The binder covered a surface of a CRM domain-containing protein from Spirochaetaceae, formed by two helical stretches and their adjoining loops. Aliphatic side chains and glycines lay there among charged and polar residues.

Target sequence: MNNTMAEELNSGARKFLSAKASLIKPVVMLGKEGATPQLIKALEEALRAHELVKLRFVDYKEDRKTIAAELARGVDARLVRIIGNVAVYYRPHEEPEKRRYTLPE

Starting minibinder, 74 residues: MEREIRRAGRAAGISDADLDDILRKFRAALRRLPSSDAHERLAQFIAAILRLAAASGNDPQDTIDYINEVLAAQ

Predicted starting complex, target first:
């Protein structure tokens, strides 16, 4: 049984992904409309296309930690970190050979 | 898990009648899912959508429609 269980983000993986995230731009913006179904769908599609995605809070900044955590659950992604008003999400492709990132052990 | 879905749904402005319908569809979706991990993930997903709707003040009908779409896809 070589691949036994669900993936978890250890501290090395979080550091690796954070470094990679510093090289990309936010592609999803959470504005006055909030976390609408349309916003959730946009985040899900970005994750499917890129696996590592930054979301910028243009509004709801006081609630960003709570909303970011709920969004991670709503798109089945890991919340890597929050940097200022930007949340970093990671959702790898289900097929390991199609993944854009190789996480450290 | 159903208690948290109902609590979050009420906070999102969804009537108890509509929540009864959502929960009926949720239970049907669970029967099509093979593991307790999948059950827990679906429950967490529904609760998260409801909490996001409450936090953003979303129109309850838009939230209901989205949840029904997701449950039908299971």
């Amino acid at each position: 049984m070589n691949n036994t269980m669900a993936e978890e983000l250890n501290s090395g993986a979080r550091k690796f992904l954070s470094a990679k995230a510093s090289l990309i731009k936010p592609v999803v913006m959470l504005g006055k409309e909030g976390a609408t179904p349309q916003l959730i769908k946009a985040l899900e599609e970005a994750l499917r296309a890129h696996e590592l995605v930054k979301l910028r809070f243009v509004d709801y900044k006081e609630d960003r930690k709570t909303i970011a955590a709920e969004l991670a659950r709503g798109v089945d992604a890991r919340l890597v970190r929050i940097i200022g008003n930007v949340a970093v999400y990671y959702r790898p492709h289900e097929e390991p050979e199609k993944r854009r990132y190789t996480l450290p052990e | 898990m159903e208690r948290e879905i109902r609590r979050a749904g009420r906070a999102a402005g969804i009537s108890d009648a509509d929540l009864d319908d959502i929960l009926r569809k949720f239970r049907a979706a669970l029967r099509r899912l093979p593991s307790s991990d999948a059950h827990e993930r679906l429950a967490q997903f529904i609760a998260a959508i409801l909490r996001l709707a409450a936090a953003s003040g979303n129109d309850p009908q838009d939230t209901i429609d989205y949840i029904n779409e997701v449950l039908a896809a299971q």

The binder's third helix set L52 against target A35, I40, I67, E70 and L71, with F45 over target G74. In the following loop, N58 reached the backbone of target A35, and on the fourth helix Y66 lay against target P37, I40 and K41. All structures were computed, and every statement about binding rests on a prediction of the interface rather than a measurement. Each step was applied to the best design so far, called the parent. Residues belong to the binder unless marked as the target's.

## Step 1: positions 55 and 56

With A55->R/S56->F, predicted binding was much stronger. A55 had only grazed the target, whereas arginine hydrogen-bonded to target T66 and leaned on I67. Phenylalanine gave up the serine's hydrogen bond to the target A35 backbone but covered target G34, A35, Y60 and I67. The larger side chains probably filled an underused, partly hydrophobic patch, although their contributions were not separated. Both changes were carried forward.

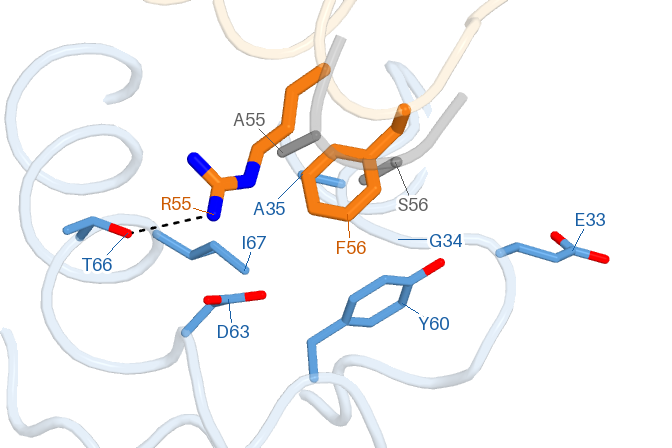
A55->R/S56->F near target G34, A35, Y60, T66 and I67, with old side chains in gray, new ones in orange and target residues in blue. In every panel, a dashed line is a polar contact in that particular model; the text follows the consensus of the predictions, so the two can differ.

## Step 2: positions 62 and 66

D62->A/Y66->F had a large negative predicted effect. Phenylalanine kept the tyrosine's contacts with target P37, I40 and K41, and position 62 remained at the fringe of target P37. Elsewhere, A48 lost contact with target E70 and R73. The missing hydroxyl or carboxylate may have altered how the binder sat, but the local contacts did not explain the result.

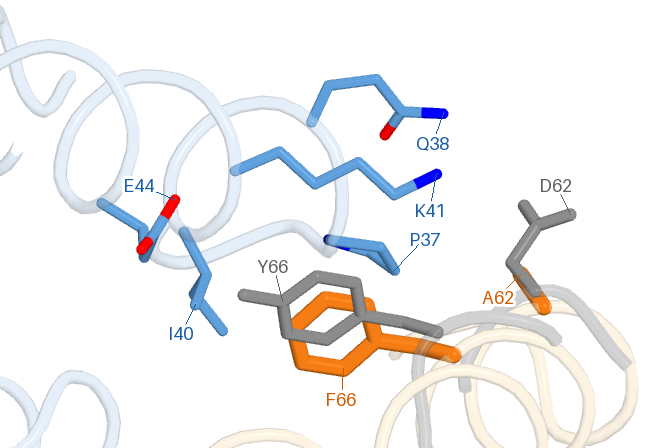
D62->A/Y66->F beside target P37, Q38, I40, K41 and E44.

## Step 3: position 58

N58->V was predicted to destabilize the complex. Valine still touched target P37, but the loop lost its hydrogen bond to the target A35 backbone. A nonpolar side chain cannot replace an amide as a partner for backbone atoms, which likely accounted for the cost.

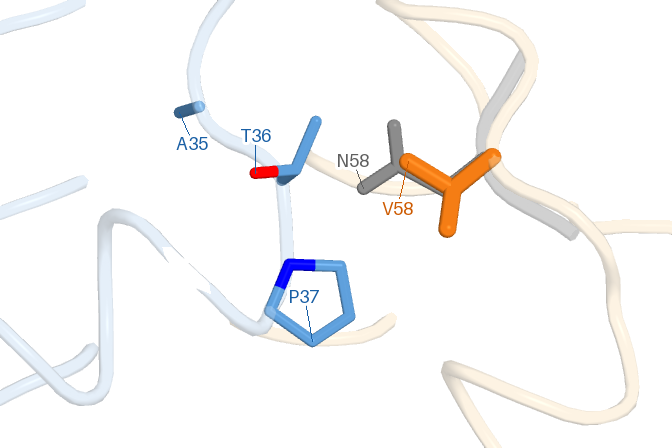
N58->V with target A35, T36 and P37.

## Step 4: position 52

Predicted binding was far weaker after L52->K. In the parent, this third-helix leucine nestled among target A35, I40, E70 and L71. The lysine variant could not be placed reliably on the target, so its contacts were unknown. The price of burying a charge in a mostly nonpolar site is a plausible cause.

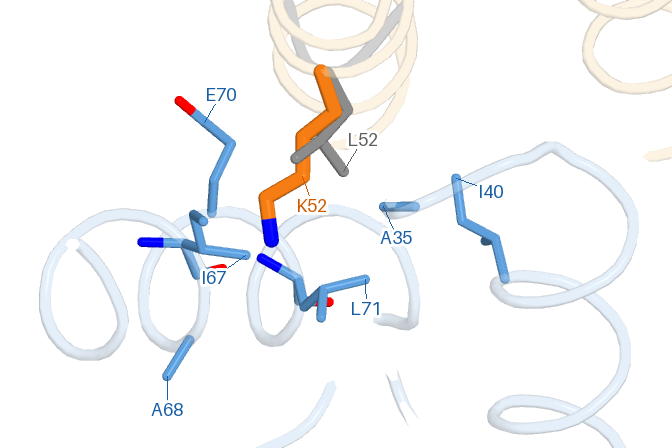
L52->K, with the variant overlaid on the parent's pose, among target A35, I40, I67, E70 and L71.

## Step 5: positions 56 and 66

The pair F56->E/Y66->W was predicted to destabilize the complex severely. The parent's rings had covered two target patches, one around Y60 and I67 and the other around P37 and I40, but the variant gave no dependable binding geometry. Glutamate would put a charge against hydrophobic surface, and tryptophan may have been too bulky. Either or both could have been responsible.

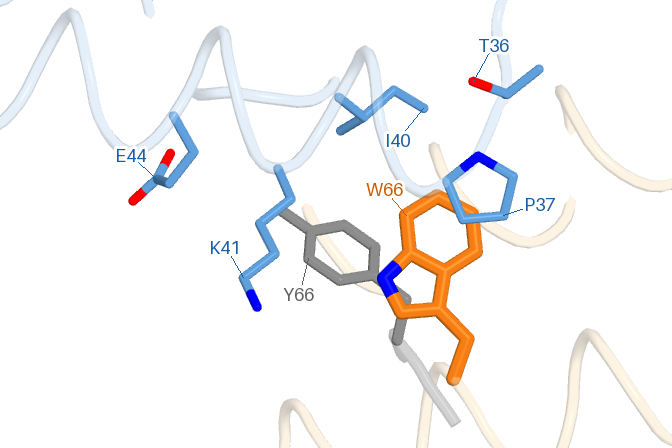
Y66->W near target T36, P37, I40, K41 and E44.

## Step 6: positions 45 and 52

For F45->D/L52->V, the predicted effect was strongly negative. Phenylalanine had rested on target G74, V75 and D76, whereas aspartate lost these contacts and brought its negative charge near that of D76. The shorter valine no longer reached target L71, and the hydrogen bond from R55 to target T66 also disappeared. Repulsion and an underfilled hydrophobic site may both have contributed.

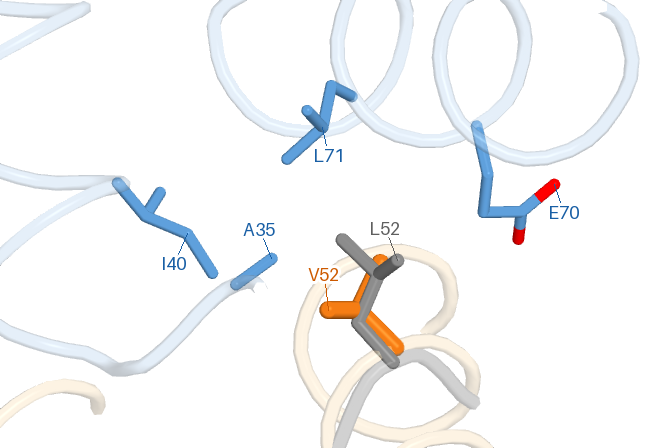
L52->V among target A35, I40, E70 and L71.

## Step 7: position 58

N58->T gave weaker predicted binding than the parent. Like valine, threonine preserved the contact with target P37 without bonding to the A35 backbone. Polarity alone therefore seemed insufficient, perhaps because the hydroxyl on this short, branched side chain lacked the reach and direction of the asparagine amide.

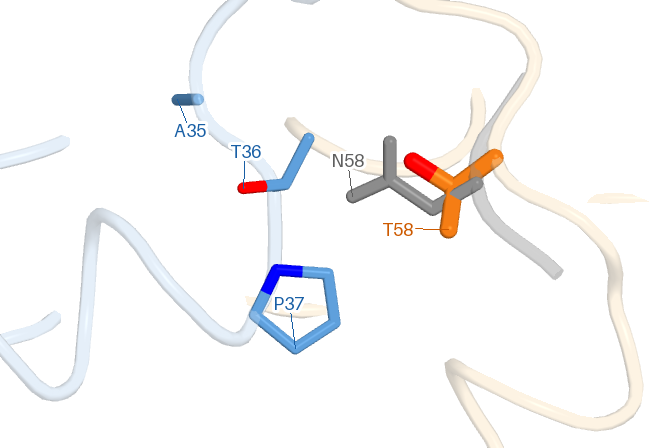
N58->T beside target A35, T36 and P37.

## Step 8: position 41

The predicted effect of R41->F was negative. This third-helix arginine had made only marginal contact with target D76, and phenylalanine lay against target M5 instead. Opposite charges attract even without close packing, so the new nonpolar contact may have been a poor exchange for a positive charge near the aspartate.

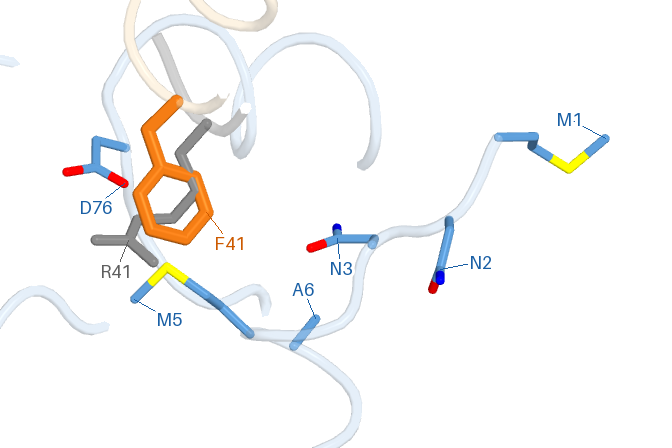
R41->F with target D76 and N-terminal residues including M5.

## Step 9: positions 33 and 69

L33->R/E69->R weakened predicted binding. Loop position 33 had no persistent partner on the target before or after. On the fourth helix, E69 had formed a salt bridge with target K41, and arginine touched that lysine but placed two positive charges together. This reversal was the likelier cause, though it was not tested alone.

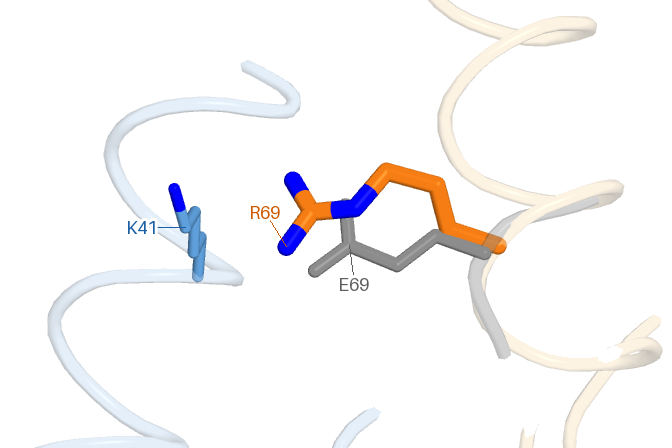
E69->R next to target K41.

## Step 10: positions 42 and 49

Together, L42->M/I49->D were predicted to destabilize the complex. Neither residue at position 42 engaged the target consistently. I49 had only brushed target G74, and aspartate made fuller contact with it. Glycine offers no countercharge, however, so shielding the carboxylate from water may have been costly. An effect of the methionine could not be excluded.

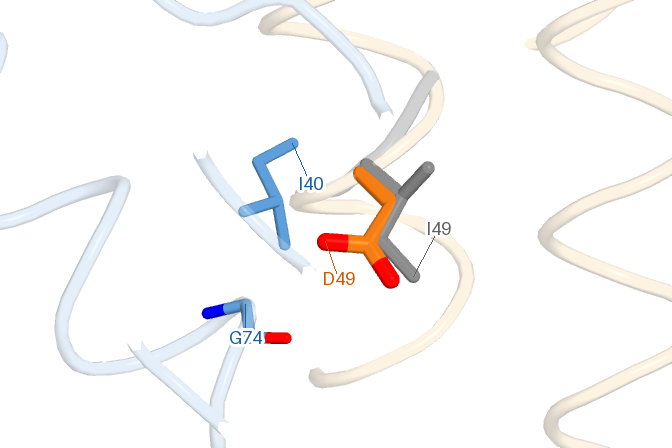
I49->D near target I40 and G74.

## Step 11: position 66

Predicted binding was weaker with Y66->E. Glutamate kept contact with target P37 and hydrogen-bonded to Q38, but abandoned I40 and K41. The binder shifted, bringing F45 against target I40 and E44, while A48 left target E70 and R73 and N58 lost its backbone hydrogen bond. The broad tyrosine side chain thus appeared to help hold the wider interface in register.

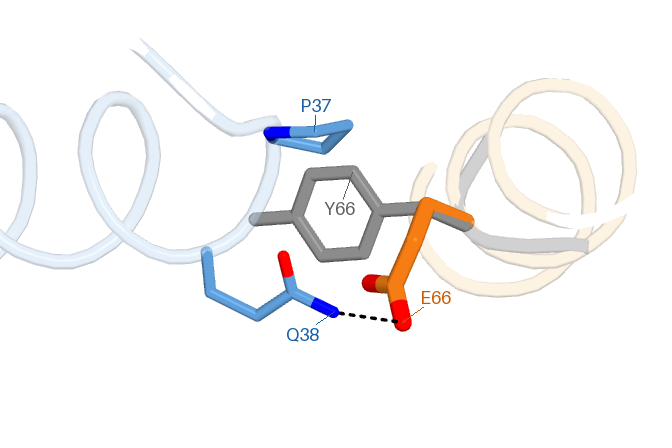
Y66->E beside target P37 and Q38, with the parent overlaid on the new pose.

## Step 12: position 33

L33->D left predicted binding essentially unchanged. Neither leucine nor aspartate made lasting contact with the target, consistent with a loop position outside the interface that could accept a charge. The parent was retained.

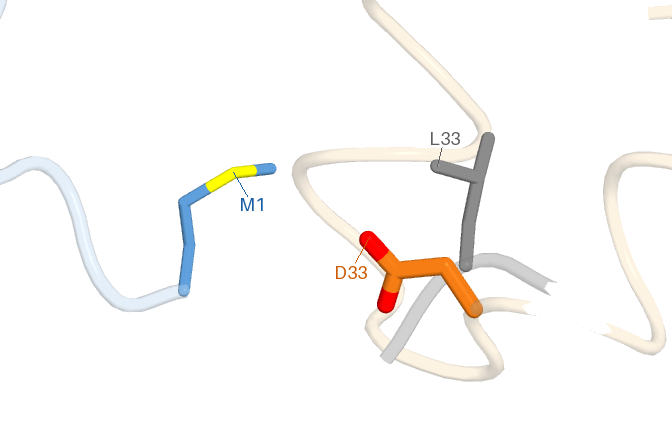
L33->D shown with target M1.

## Step 13: positions 33, 48 and 69

L33->V/A48->L/E69->H made predicted binding much weaker. Position 33 again stayed clear of the target. Alanine had fitted against target E70 and R73, whereas leucine met E70, L71 and G74. Nearby, R51 lost its packing against target E70, and R55 gained a salt bridge to that glutamate. Histidine at position 69 forfeited the salt bridge to target K41. Crowding at position 48 and the lost charge pair were both plausible causes.

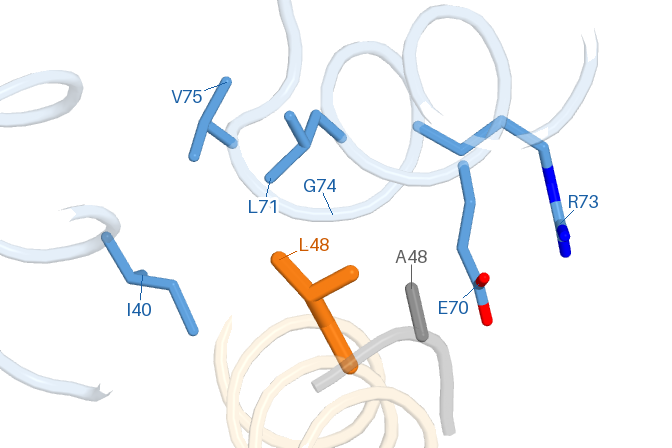
A48->L among target I40, E70, L71, R73, G74 and V75.

## Step 14: position 58

N58->Y was predicted to destabilize the complex greatly. Tyrosine traded the hydrogen bond to target A35 for bonds to the backbone of E33 and G34, and lay along A35, T36 and P37. Meanwhile, R55 lost its bond to target T66, and Y66 lost contact with target P37. Accommodating the ring apparently disturbed neighboring interactions worth more than those it added.

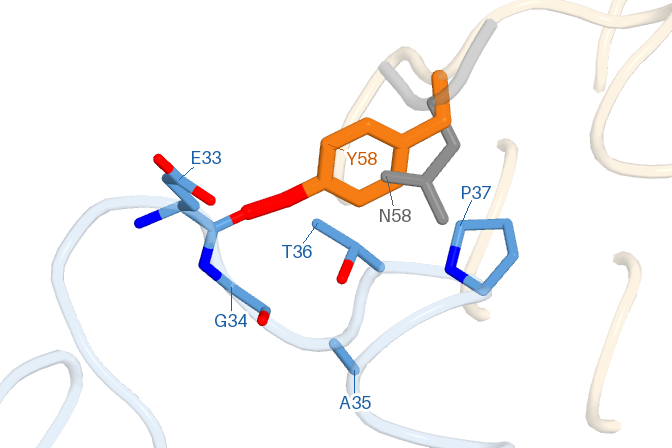
N58->Y along target E33, G34, A35, T36 and P37.

## Step 15: positions 42, 46 and 59

The predicted effect of L42->V/I46->V/D59->N was positive. Positions 42 and 46 lay in the third helix and position 59 in the following loop. None held a regular contact with the target before or after, so contacts did not explain the gain. Altered packing within the binder or removal of a negative charge might have mattered. All three changes passed into the new parent.

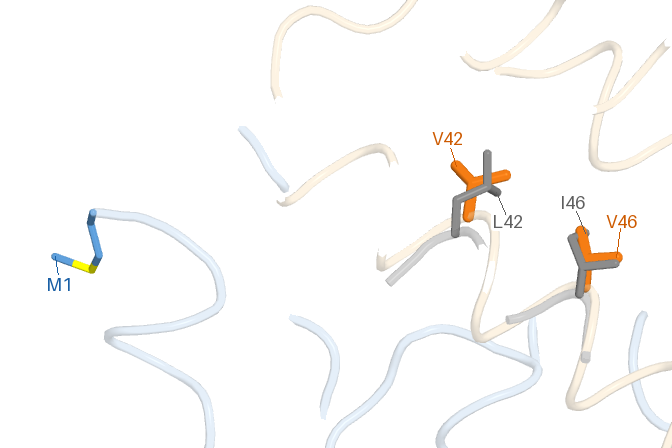
L42->V/I46->V shown with target M1.

## Step 16: positions 55, 62 and 69

After R55->P/D62->N/E69->L, predicted binding was far weaker. Proline lost the arginine's contacts with target T66 and I67, leucine could not pair with target K41, and position 62 stayed peripheral. N58 also lost its hold on target A35 and P37. Because proline lacks a backbone NH, it may have distorted the end of the third helix and the adjacent loop, but its share of the loss was not isolated.

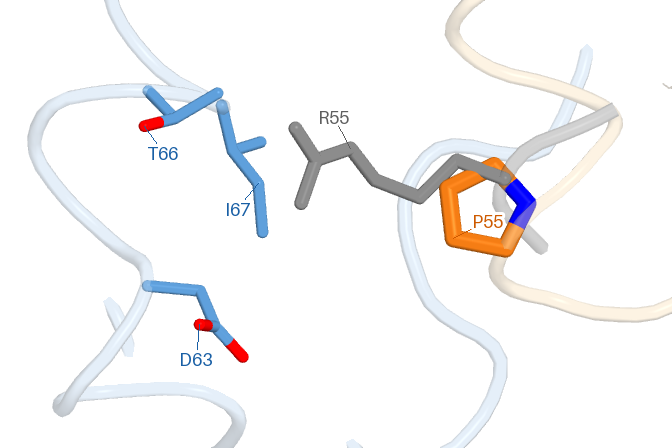
R55->P near target D63, T66 and I67.

## Step 17: position 45

F45->Q was predicted to stabilize the complex. Glutamine covered target G74, as phenylalanine had, and added a hydrogen bond to its backbone. E69 also gained packing against target K41. A neutral amide probably suited this site because it could reach the glycine's accessible backbone without bringing a negative charge near target D76, as aspartate had in step 6. The change was kept.

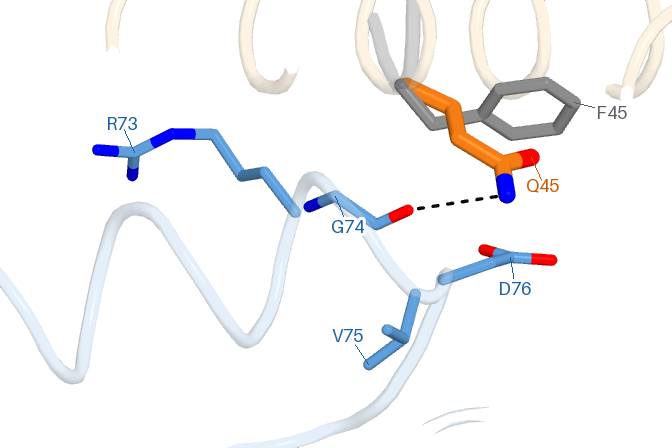
F45->Q beside target R73, G74, V75 and D76.

## The final design and the target's preferences

The best design of the series came from step 17 and carried L42->V/F45->Q/I46->V/A55->R/S56->F/D59->N. Its predicted binding was much stronger than that of the starting design, and its interface was modelled with confidence.

Final sequence: MEREIRRAGRAAGISDADLDDILRKFRAALRRLPSSDAHERVAQQVAAILRLAARFGNNPQDTIDYINEVLAAQ

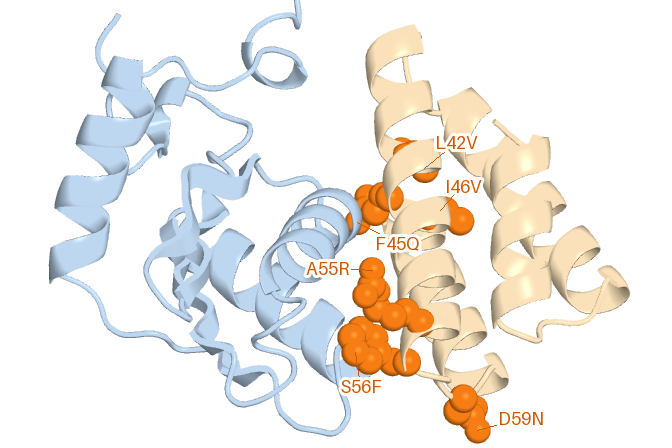
The final complex, with the target in pale blue, the binder in pale orange and side chains that differ from the start as orange spheres.

The predictions favored a hydrophobic center, with leucine at position 52 reaching target I40 and L71. Aromatic rings flanked it: phenylalanine at 56 against target Y60 and I67, and tyrosine at 66 across target P37, I40 and K41. Neutral amides were preferred where target backbone was accessible, with glutamine at 45 for target G74 and asparagine at 58 for target A35. Around these, the best model kept a small alanine at 48, paired R41, R51 and E69 with target D76, E70 and K41, respectively, and hydrogen-bonded R55 to target T66.

Single changes argued against lysine at 52, glutamate at 66, phenylalanine at 41, and branched or bulky replacements for N58. Less certainly, because the changes came in groups, the predictions disfavored acidic residues at 45, 49 and 56, a larger residue at 48, a shorter one at 52, proline at 55, other rings at 66 and loss of the negative charge at 69.